# Fitting a minibinder to methyl-accepting chemotaxis protein 4

How can a small protein grip a surface where oily side chains lie among charged ones and exposed loop backbone? Covering nonpolar atoms is generally favorable, but polar groups stripped of water need new partners. This site on methyl-accepting chemotaxis protein 4, from Hyphomicrobiales, poses that problem.

Target sequence, possibly a single domain: MIKSKIAVLLITGLSMAGSTTAFAAERGSADEATAMLDKAVAHYQSAGADTALADFSATDKGWQDRDLYVFCFDDAGVTVAHGANAKLIGRDLSGLKDADGKEFVMELVSTGKSGGGWVDYRWPNPVSKKIEPKSSVVKSAGDHICGVGIYK

Starting binder: SKLLREIVEIIKELFKFIKEKGITDPEELEKVYRKYKKKAAELVKKNPDDAEFIGGNDDDDPDVLIVEFKSGKVSLFDFADEKALENYENAQ

Co-folded model of the target and the binder:
């Protein structure tokens, strides 16, 4: 009797794993964000700034994956690429505060200039269409700071 | 600015409405948030000399309100977080 329930649990376990996999497919992981950022920096170096920044912002160049996308700033906090909202490009976000009052854009810029790292803030999720906690890894790419974030 | 104060008043009306009606169901809350975000977005669109609606992921039914004011200041408004109101009023 317990052995027949083990078979049912295995089937149920596969169904639960499938459900977990479906949820994981909606959200990028920290490793996936880091990999996308490394790919973006390599693309920036090989294709040049203008081409790479345009590709990151375009919806048809393969730079969006679920809730993962590339964004870039100049040193002043002006958006130069954004994979989720191209209307941000050219706008000065240096004074932007998230819902907790954090001026997170200049922290992204300074962190990227200082050897890279992770910055936590609140930002719209392009999949859920809600403001959610986000953590972004940032690096320098030439004269720009580029990042990819995950939604927690 | 006058437009910023009007947006903040719409958000205040939102939370007043939720409290007066006793709305606690998450799906009902989401519908109310979306309605008031849309109201504020339309207000910004009607005032193109004072600000530009940047939106979020959907210009016609935005999930957030992002606005560039005439001053060049960009603000993000979270309609689901009443505590964020302090940040909008102090940012003027």
């Amino acid at each position: 009797m317990i052995k027949s329930k083990i078979a049912v649990l295995l089937i149920t376990g596969l169904s639960m794993a499938g459900s977990t996999t479906a949820f994981a497919a909606e959200r990028g992981s920290a490793d996936e964000a880091t990999a996308m950022l490394d790919k973006a920096v390599a693309h920036y170096q090989s294709a040049g700034a203008d081409t790479a920044l345009a590709d990151f912002s375009a919806t048809d160049k393969g730079w969006q994956d679920r809730d993962l996308y590339v964004f870039c700033f100049d040193d002043a906090g002006v958006t130069v690429a954004h994979g989720a909202n191209a209307k941000l490009i050219g706008r000065d976000l240096s004074g932007l505060k998230d819902a907790d009052g954090k001026e997170f854009v200049m922290e992204l810029v300074s962190t990227g200039k200082s050897g890279g790292g992770w910055v936590d803030y609140r930002w719209p999720n392009p999949v859920s269409k809600k403001i959610e906690p986000k953590s972004s890894v940032v690096k320098s790419a030439g004269d720009h700071i580029c990042g990819v974030g995950i939604y927690k | 600015s006058k437009l910023l104060r009007e947006i903040v008043e719409i958000i205040k009306e939102l939370f007043k409405f939720i409290k007066e009606k006793g709305i606690t169901d998450p799906e009902e809350l989401e519908k109310v948030y979306r309605k008031y975000k849309k109201k504020a977005a339309e207000l910004v669109k009607k005032n193109p000399d004072d600000a530009e609606f940047i939106g979020g992921n959907d210009d016609d039914d935005p999930d957030v309100l992002i606005v560039e004011f005439k001053s060049g200041k960009v603000s993000l408004f979270d309609f689901a977080d009443e505590k964020a109101l302090e940040n909008y009023e102090n940012a003027q």

All structures and binding outcomes here are computational estimates, and none has been measured. Each candidate is built on the current lead, initially the starting binder, and compared with it.

## 1. D61E/S75I

The binder's loop residue Asp61 has no steady target contact, and its strand residue Ser75 grazes target Leu96. Is D61E/S75I predicted to be a gain-of-affinity change?

Yes, predicted affinity improves, and this candidate becomes the current lead. Neither new side chain adds a contact, although binder Lys83 now pairs with target Asp100. The contacts do not clearly explain the gain, and neither replacement can be credited alone.

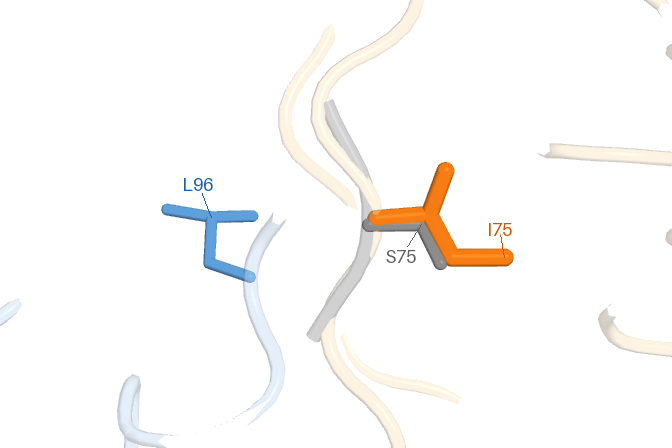
S75I beside target Leu96, with the old side chain gray, the new one orange and the target blue. Throughout, dashed lines are the polar contacts of just the one model drawn; a bond that most other predictions lack is treated as absent in the text.

## 2. N87K

Asn87, in the binder's third helix, hydrogen-bonds to the backbone of target Asp98 and Ala99. Would the N87K variant bind more weakly than the current lead, or more strongly?

More weakly, by prediction. Lys87 only brushes target Ala99 and Gly101, suggesting that a long, flexible amine fits this loop less well than a compact amide.

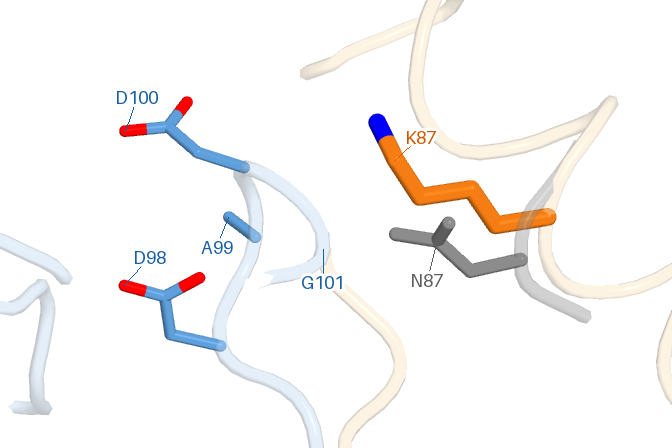
N87K with target Asp98, Ala99, Asp100 and Gly101.

## 3. K37Q/K83L

On the binder's helices, Lys37 grazes target Lys129 and Lys83 forms a salt bridge with target Asp100. Does K37Q/K83L strengthen predicted binding?

No, modelled binding gets weaker. Neither new residue holds a steady contact. The lost salt bridge may contribute, but the two effects cannot be separated.

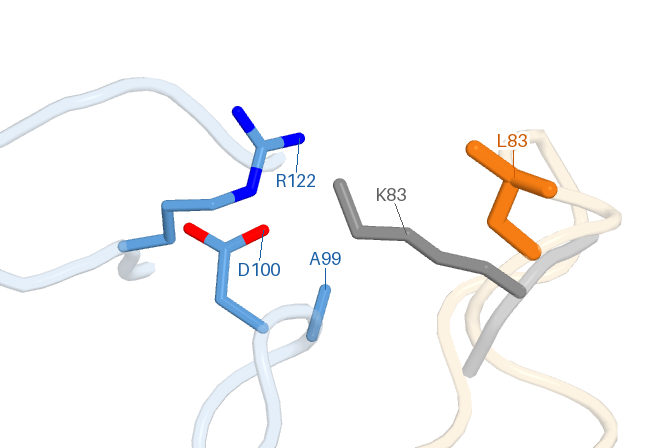
K83L with target Ala99, Asp100 and Arg122.

## 4. E52V/L76N

On the binder's strands, Glu52 pairs with target Arg91, while Leu76 rests against target Trp123, Pro124 and Ile131. Is E52V/L76N expected to raise affinity?

No, predicted affinity falls sharply, and no reliable bound arrangement emerges. Removing a salt bridge and placing a polar amide against a nonpolar patch could both be costly.

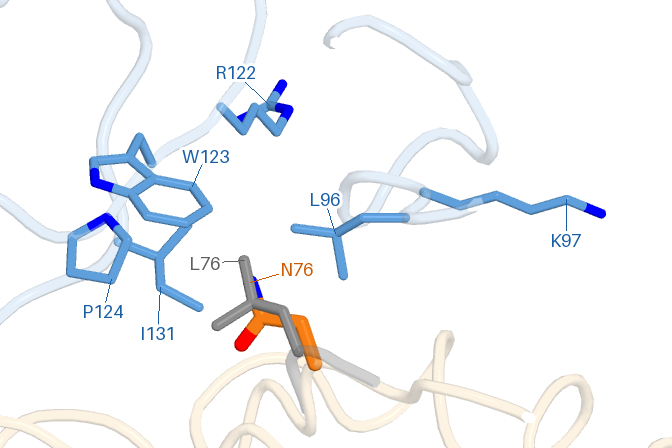
L76N amid target residues including Trp123, Pro124 and Ile131.

## 5. D63A

The binder's loop residue Asp63 lies against target Lys129 in a salt bridge. Would the D63A variant bind more weakly or more strongly?

More weakly, the prediction suggests. Ala63 hardly reaches that lysine, and losing the charge pair is the likely cost.

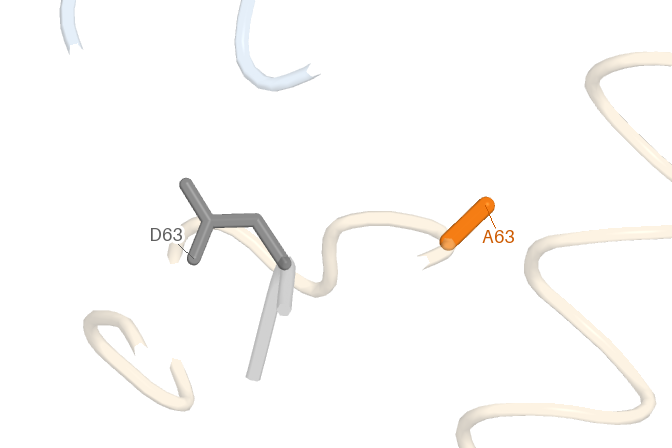
D63A, with the old binder laid onto the new pose and no target residue near enough to draw.

## 6. V74I

Val74, on the binder's third strand, touches target Leu93. Does V74I strengthen predicted binding?

No, modelled binding stays about the same, so valine remains. Ile74 meets the same leucine, and its extra carbon apparently adds little.

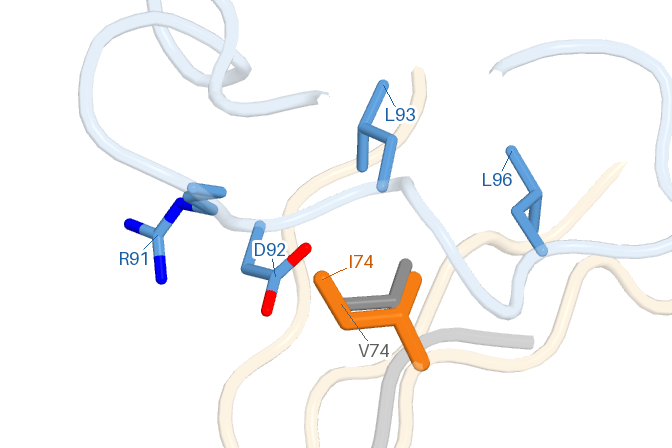
V74I with target Arg91, Asp92, Leu93 and Leu96.

## 7. D78F

Asp78, on the same binder strand, leans on target Ile131. Is D78F a gain-of-affinity replacement?

No, it reduces predicted affinity. Phe78 touches target Asp98, Ala99 and Ile131, but the binder shifts and its Val64 leaves target Pro124. The ring may be too bulky to fit without disturbing other contacts.

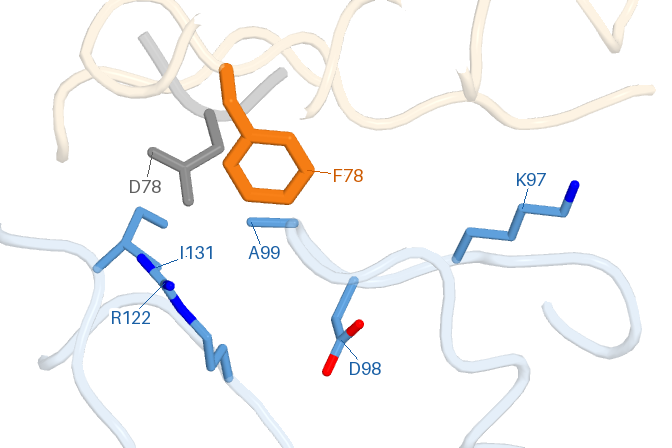
D78F near target Asp98, Ala99, Arg122 and Ile131.

## 8. D63E/D78F

Binder Asp63 pairs with target Lys129, and binder Asp78 touches target Ile131. Would the D63E/D78F variant bind more weakly than the current lead, or more strongly?

Weaker binding is predicted. Glu63 pairs with target Lys130 instead, Phe78 repeats its contacts, and binder Val64 and Leu76 both lose target Pro124. The longer acid does not appear to offset the ring's disruption.

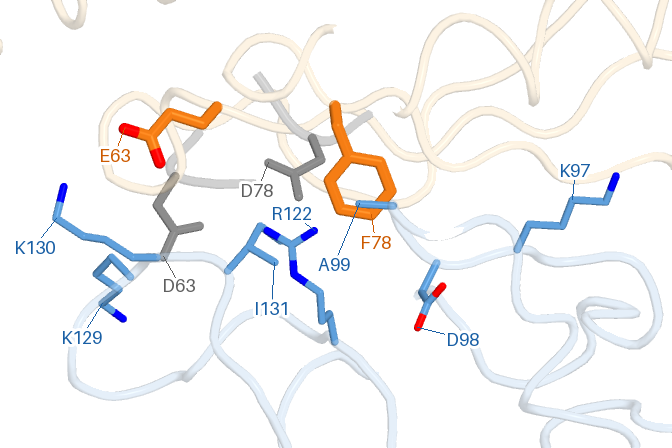
D63E/D78F with target residues including Asp98, Ala99, Lys129, Lys130 and Ile131.

## 9. A84N

Ala84, in the binder's third helix, sits against target Ala99. Does A84N strengthen predicted binding?

No, computed binding gets weaker. Asn84 keeps the contact and adds a hydrogen bond to that alanine's backbone, but the pose shifts and binder Asp81 loses its contact there. A small side chain probably fits better.

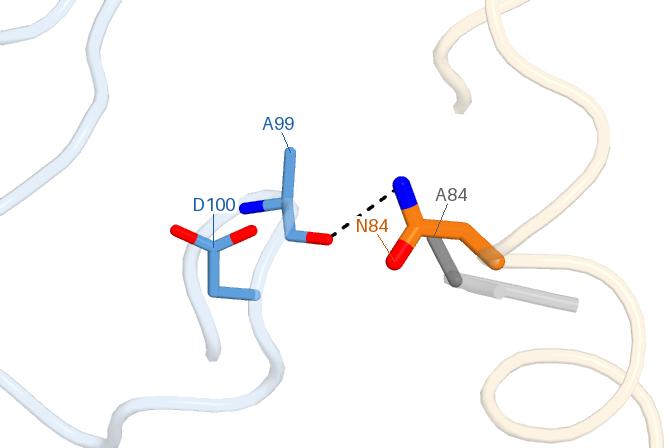
A84N with target Ala99 and Asp100.

## 10. I66A

Ile66, on the binder's second strand, presses against target Trp123. Is I66A expected to raise affinity?

No, predicted affinity drops steeply. Ala66 makes no lasting target contact, probably leaving a gap beside the tryptophan ring.

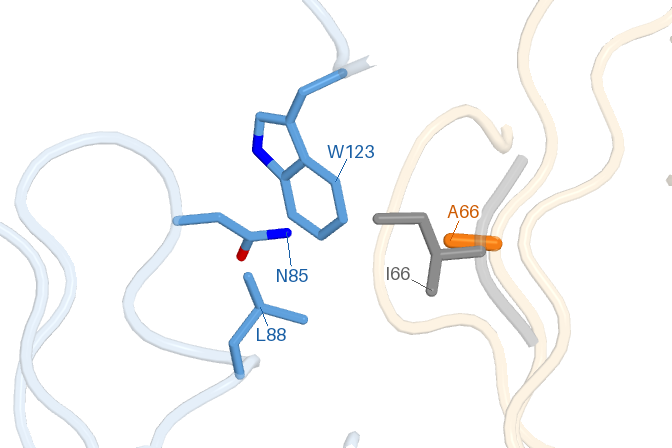
I66A with target Asn85, Leu88 and Trp123.

## 11. L76M

Binder Leu76 covers target Trp123, Pro124 and Ile131. Would the L76M variant bind more weakly or more strongly?

More strongly, by prediction, making this candidate the current lead. Met76 keeps those partners and also reaches target Asp98. Binder Ile54 gains target Leu88 and binder Val64 gains target Ile131, although binder Lys83 loses its salt bridge. Flexible, unbranched methionine may let the nonpolar surfaces settle together.

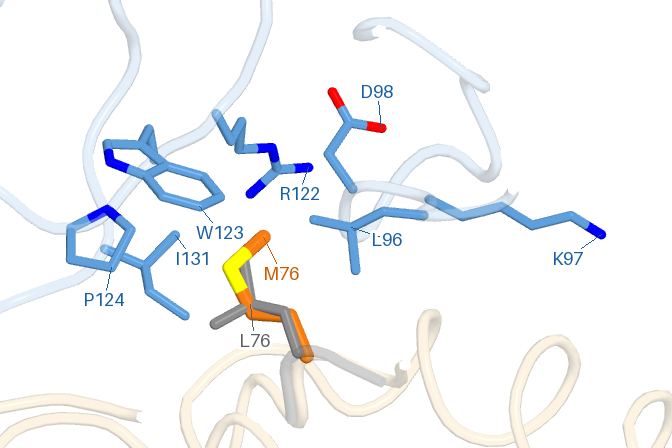
L76M among target residues including Asp98, Trp123, Pro124 and Ile131.

## 12. V74M/N87H

Binder Val74 touches target Leu93, and binder Asn87 hydrogen-bonds to the backbone of target Ala99. Does V74M/N87H strengthen predicted binding?

No, modelled binding weakens. Both positions keep their contacts, while Met74 adds target Arg91 and Leu96, and His87 adds target Asp100 and Gly101. These gains leave the decline unexplained, and either replacement could be responsible.

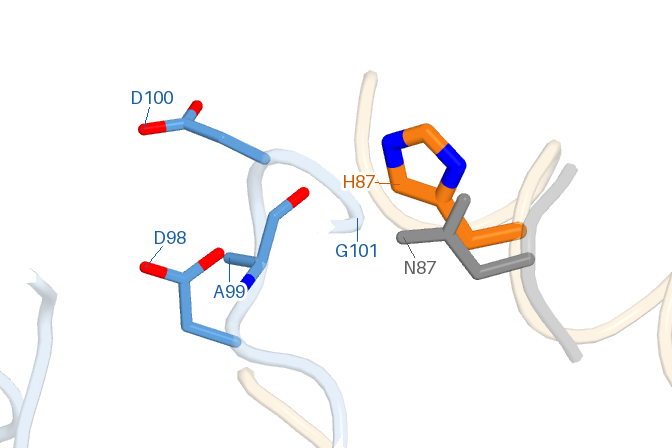
N87H with target Asp98, Ala99, Asp100 and Gly101.

## 13. I54Q/V64D

On the binder's strands, Ile54 touches target Leu88 and Arg91 and makes a backbone hydrogen bond to target Asn85. Binder Val64 meets target Pro124 and Ile131. Is I54Q/V64D a gain-of-affinity change?

No, it lowers predicted affinity. Gln54 merely grazes target Lys87, and Asp64 retains only target Pro124. Polar groups probably suit these nonpolar contacts poorly, though each replacement's share is unknown.

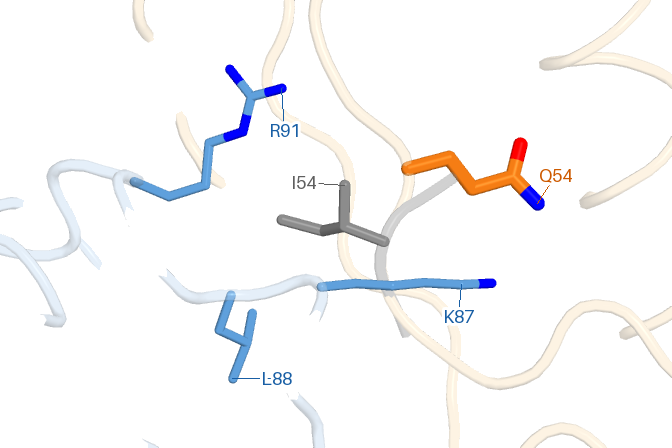
I54Q with target Lys87, Leu88 and Arg91.

## 14. A84N

In the current lead, which now carries Met76, Ala84 still rests on target Ala99. Would A84N make this binder hold more weakly or more strongly?

Weaker binding is again expected. Asn84 hydrogen-bonds to the backbone of target Ala99, but binder Asn87 loses its own bond there and binder Asp81 loses contact. The larger side chain seems to gain its bond at its neighbors' expense.

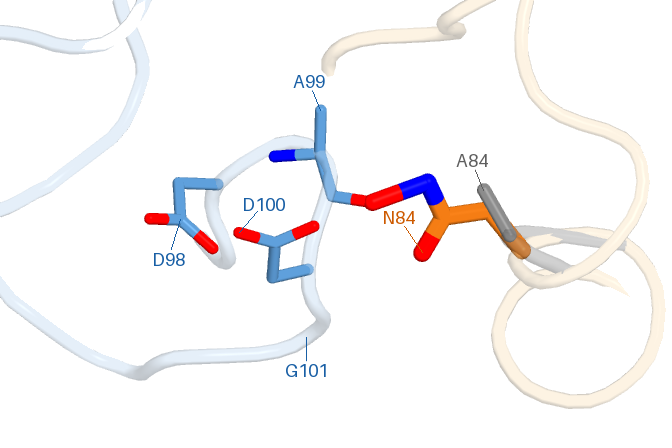
A84N with target Asp98, Ala99, Asp100 and Gly101.

## 15. V64F

Val64, on the binder's second strand, contacts target Pro124 and Ile131. Does V64F strengthen predicted binding?

Yes, modelled binding strengthens, and this candidate becomes the current lead. Phe64 keeps both partners, and its broad ring plausibly covers them more fully. Binder Lys83 also regains its salt bridge with target Asp100.

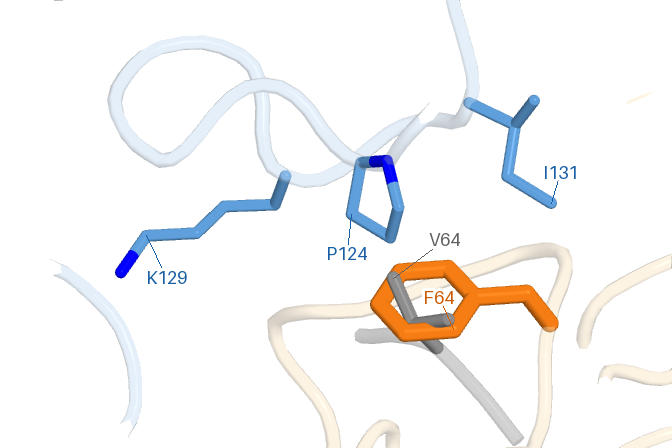
V64F with target Pro124, Lys129 and Ile131.

## 16. E68L

Glu68, on the same binder strand, forms a salt bridge with target Arg91. Is E68L a gain-of-affinity replacement?

No, predicted affinity is essentially unchanged, so glutamate stays. Leu68 lies against the arginine, and this packing may compensate for the lost charge pair.

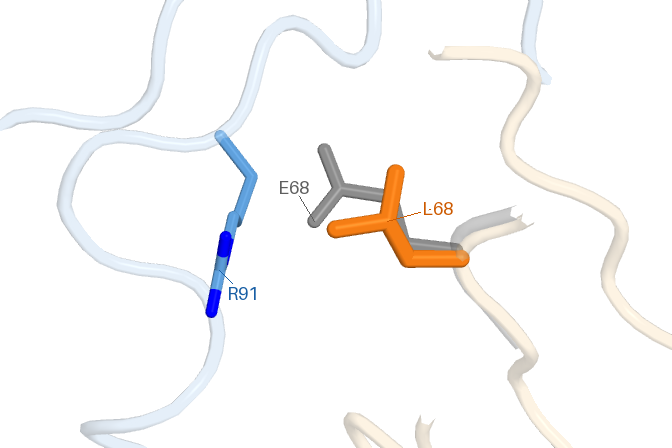
E68L beside target Arg91.

## 17. E68D

Binder Glu68 still pairs with target Arg91. Would the E68D variant bind more weakly than the current lead, or more strongly?

Far more weakly, by prediction. Asp68 has no steady contact, the pose shifts, and binder Ile66 loses target Trp123. Since leucine is tolerated, contact with the arginine seems to matter more than charge. Aspartate may be too short to pair and too polar to pack.

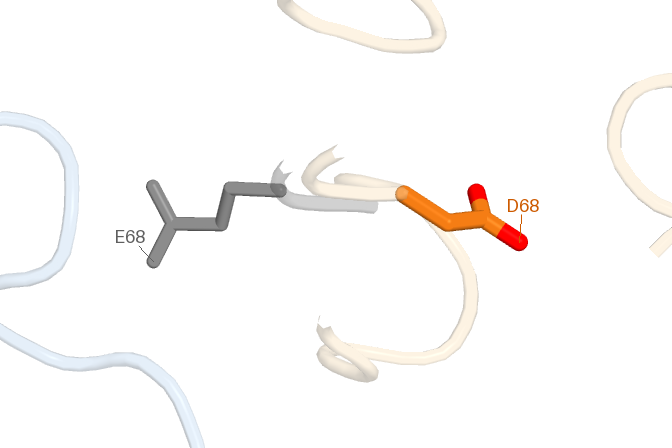
E68D, with the old binder overlaid on the new pose and no target residue close enough to show.

## 18. I54T

Ile54, on the binder's first strand, lies against target Leu88 and Arg91, with its backbone hydrogen-bonded to target Asn85. Does I54T strengthen predicted binding?

No, computed binding gets weaker. Thr54 keeps the hydrogen bond and the arginine but loses the leucine, and binder Ile66 parts from target Trp123. Threonine probably offers too little nonpolar surface.

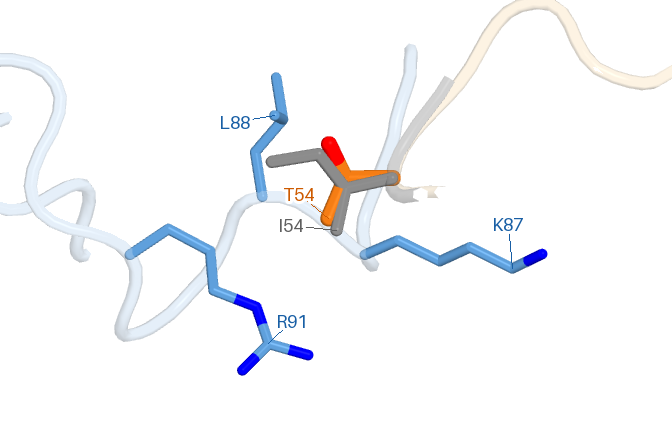
I54T with target Lys87, Leu88 and Arg91.

## What this target wants from a binder

The best design is candidate 15, which carries D61E/V64F/S75I/L76M. Its interface is confidently modelled, and it is predicted to bind far better than the starting binder.

Final sequence: SKLLREIVEIIKELFKFIKEKGITDPEELEKVYRKYKKKAAELVKKNPDDAEFIGGNDDDEPDFLIVEFKSGKVIMFDFADEKALENYENAQ

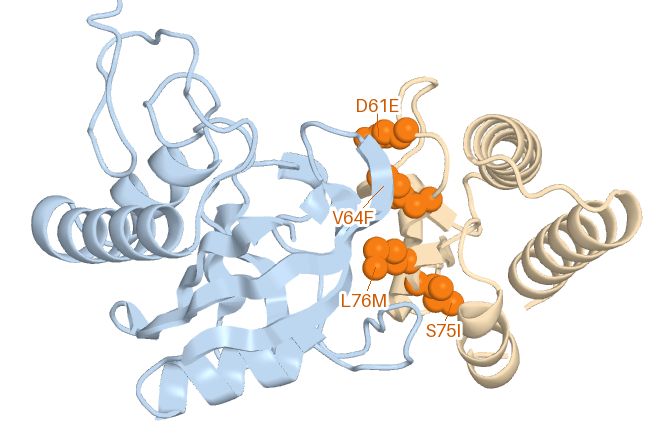
The final complex, with the target pale blue, the binder pale orange and side chains that differ from the start as orange spheres.

The predictions favor a nonpolar face on the binder's strands. Its Phe64, Ile66 and Met76 together cover target Trp123, Pro124 and Ile131, while its Ile54 and Val74 meet target Leu88 and Leu93.

Around that face, they favor partners for the target's polar groups. Binder Glu52 pairs with target Arg91, which accepts either glutamate or leucine at binder position 68. Binder Asp81 and Lys83 pair with target Arg122 and Asp100, respectively, and aspartate is preferred to alanine at binder position 63. Beside the target loop holding Asp98 and Ala99, the binder fares best with small Ala84 and hydrogen-bonding Asn87.

The predictions discourage shrinking the binder's nonpolar side chains or making them polar, shortening its Glu68 to aspartate, and adding bulk at its positions 78 and 84. Extra contacts alone do not ensure better predicted binding, especially when they displace existing ones.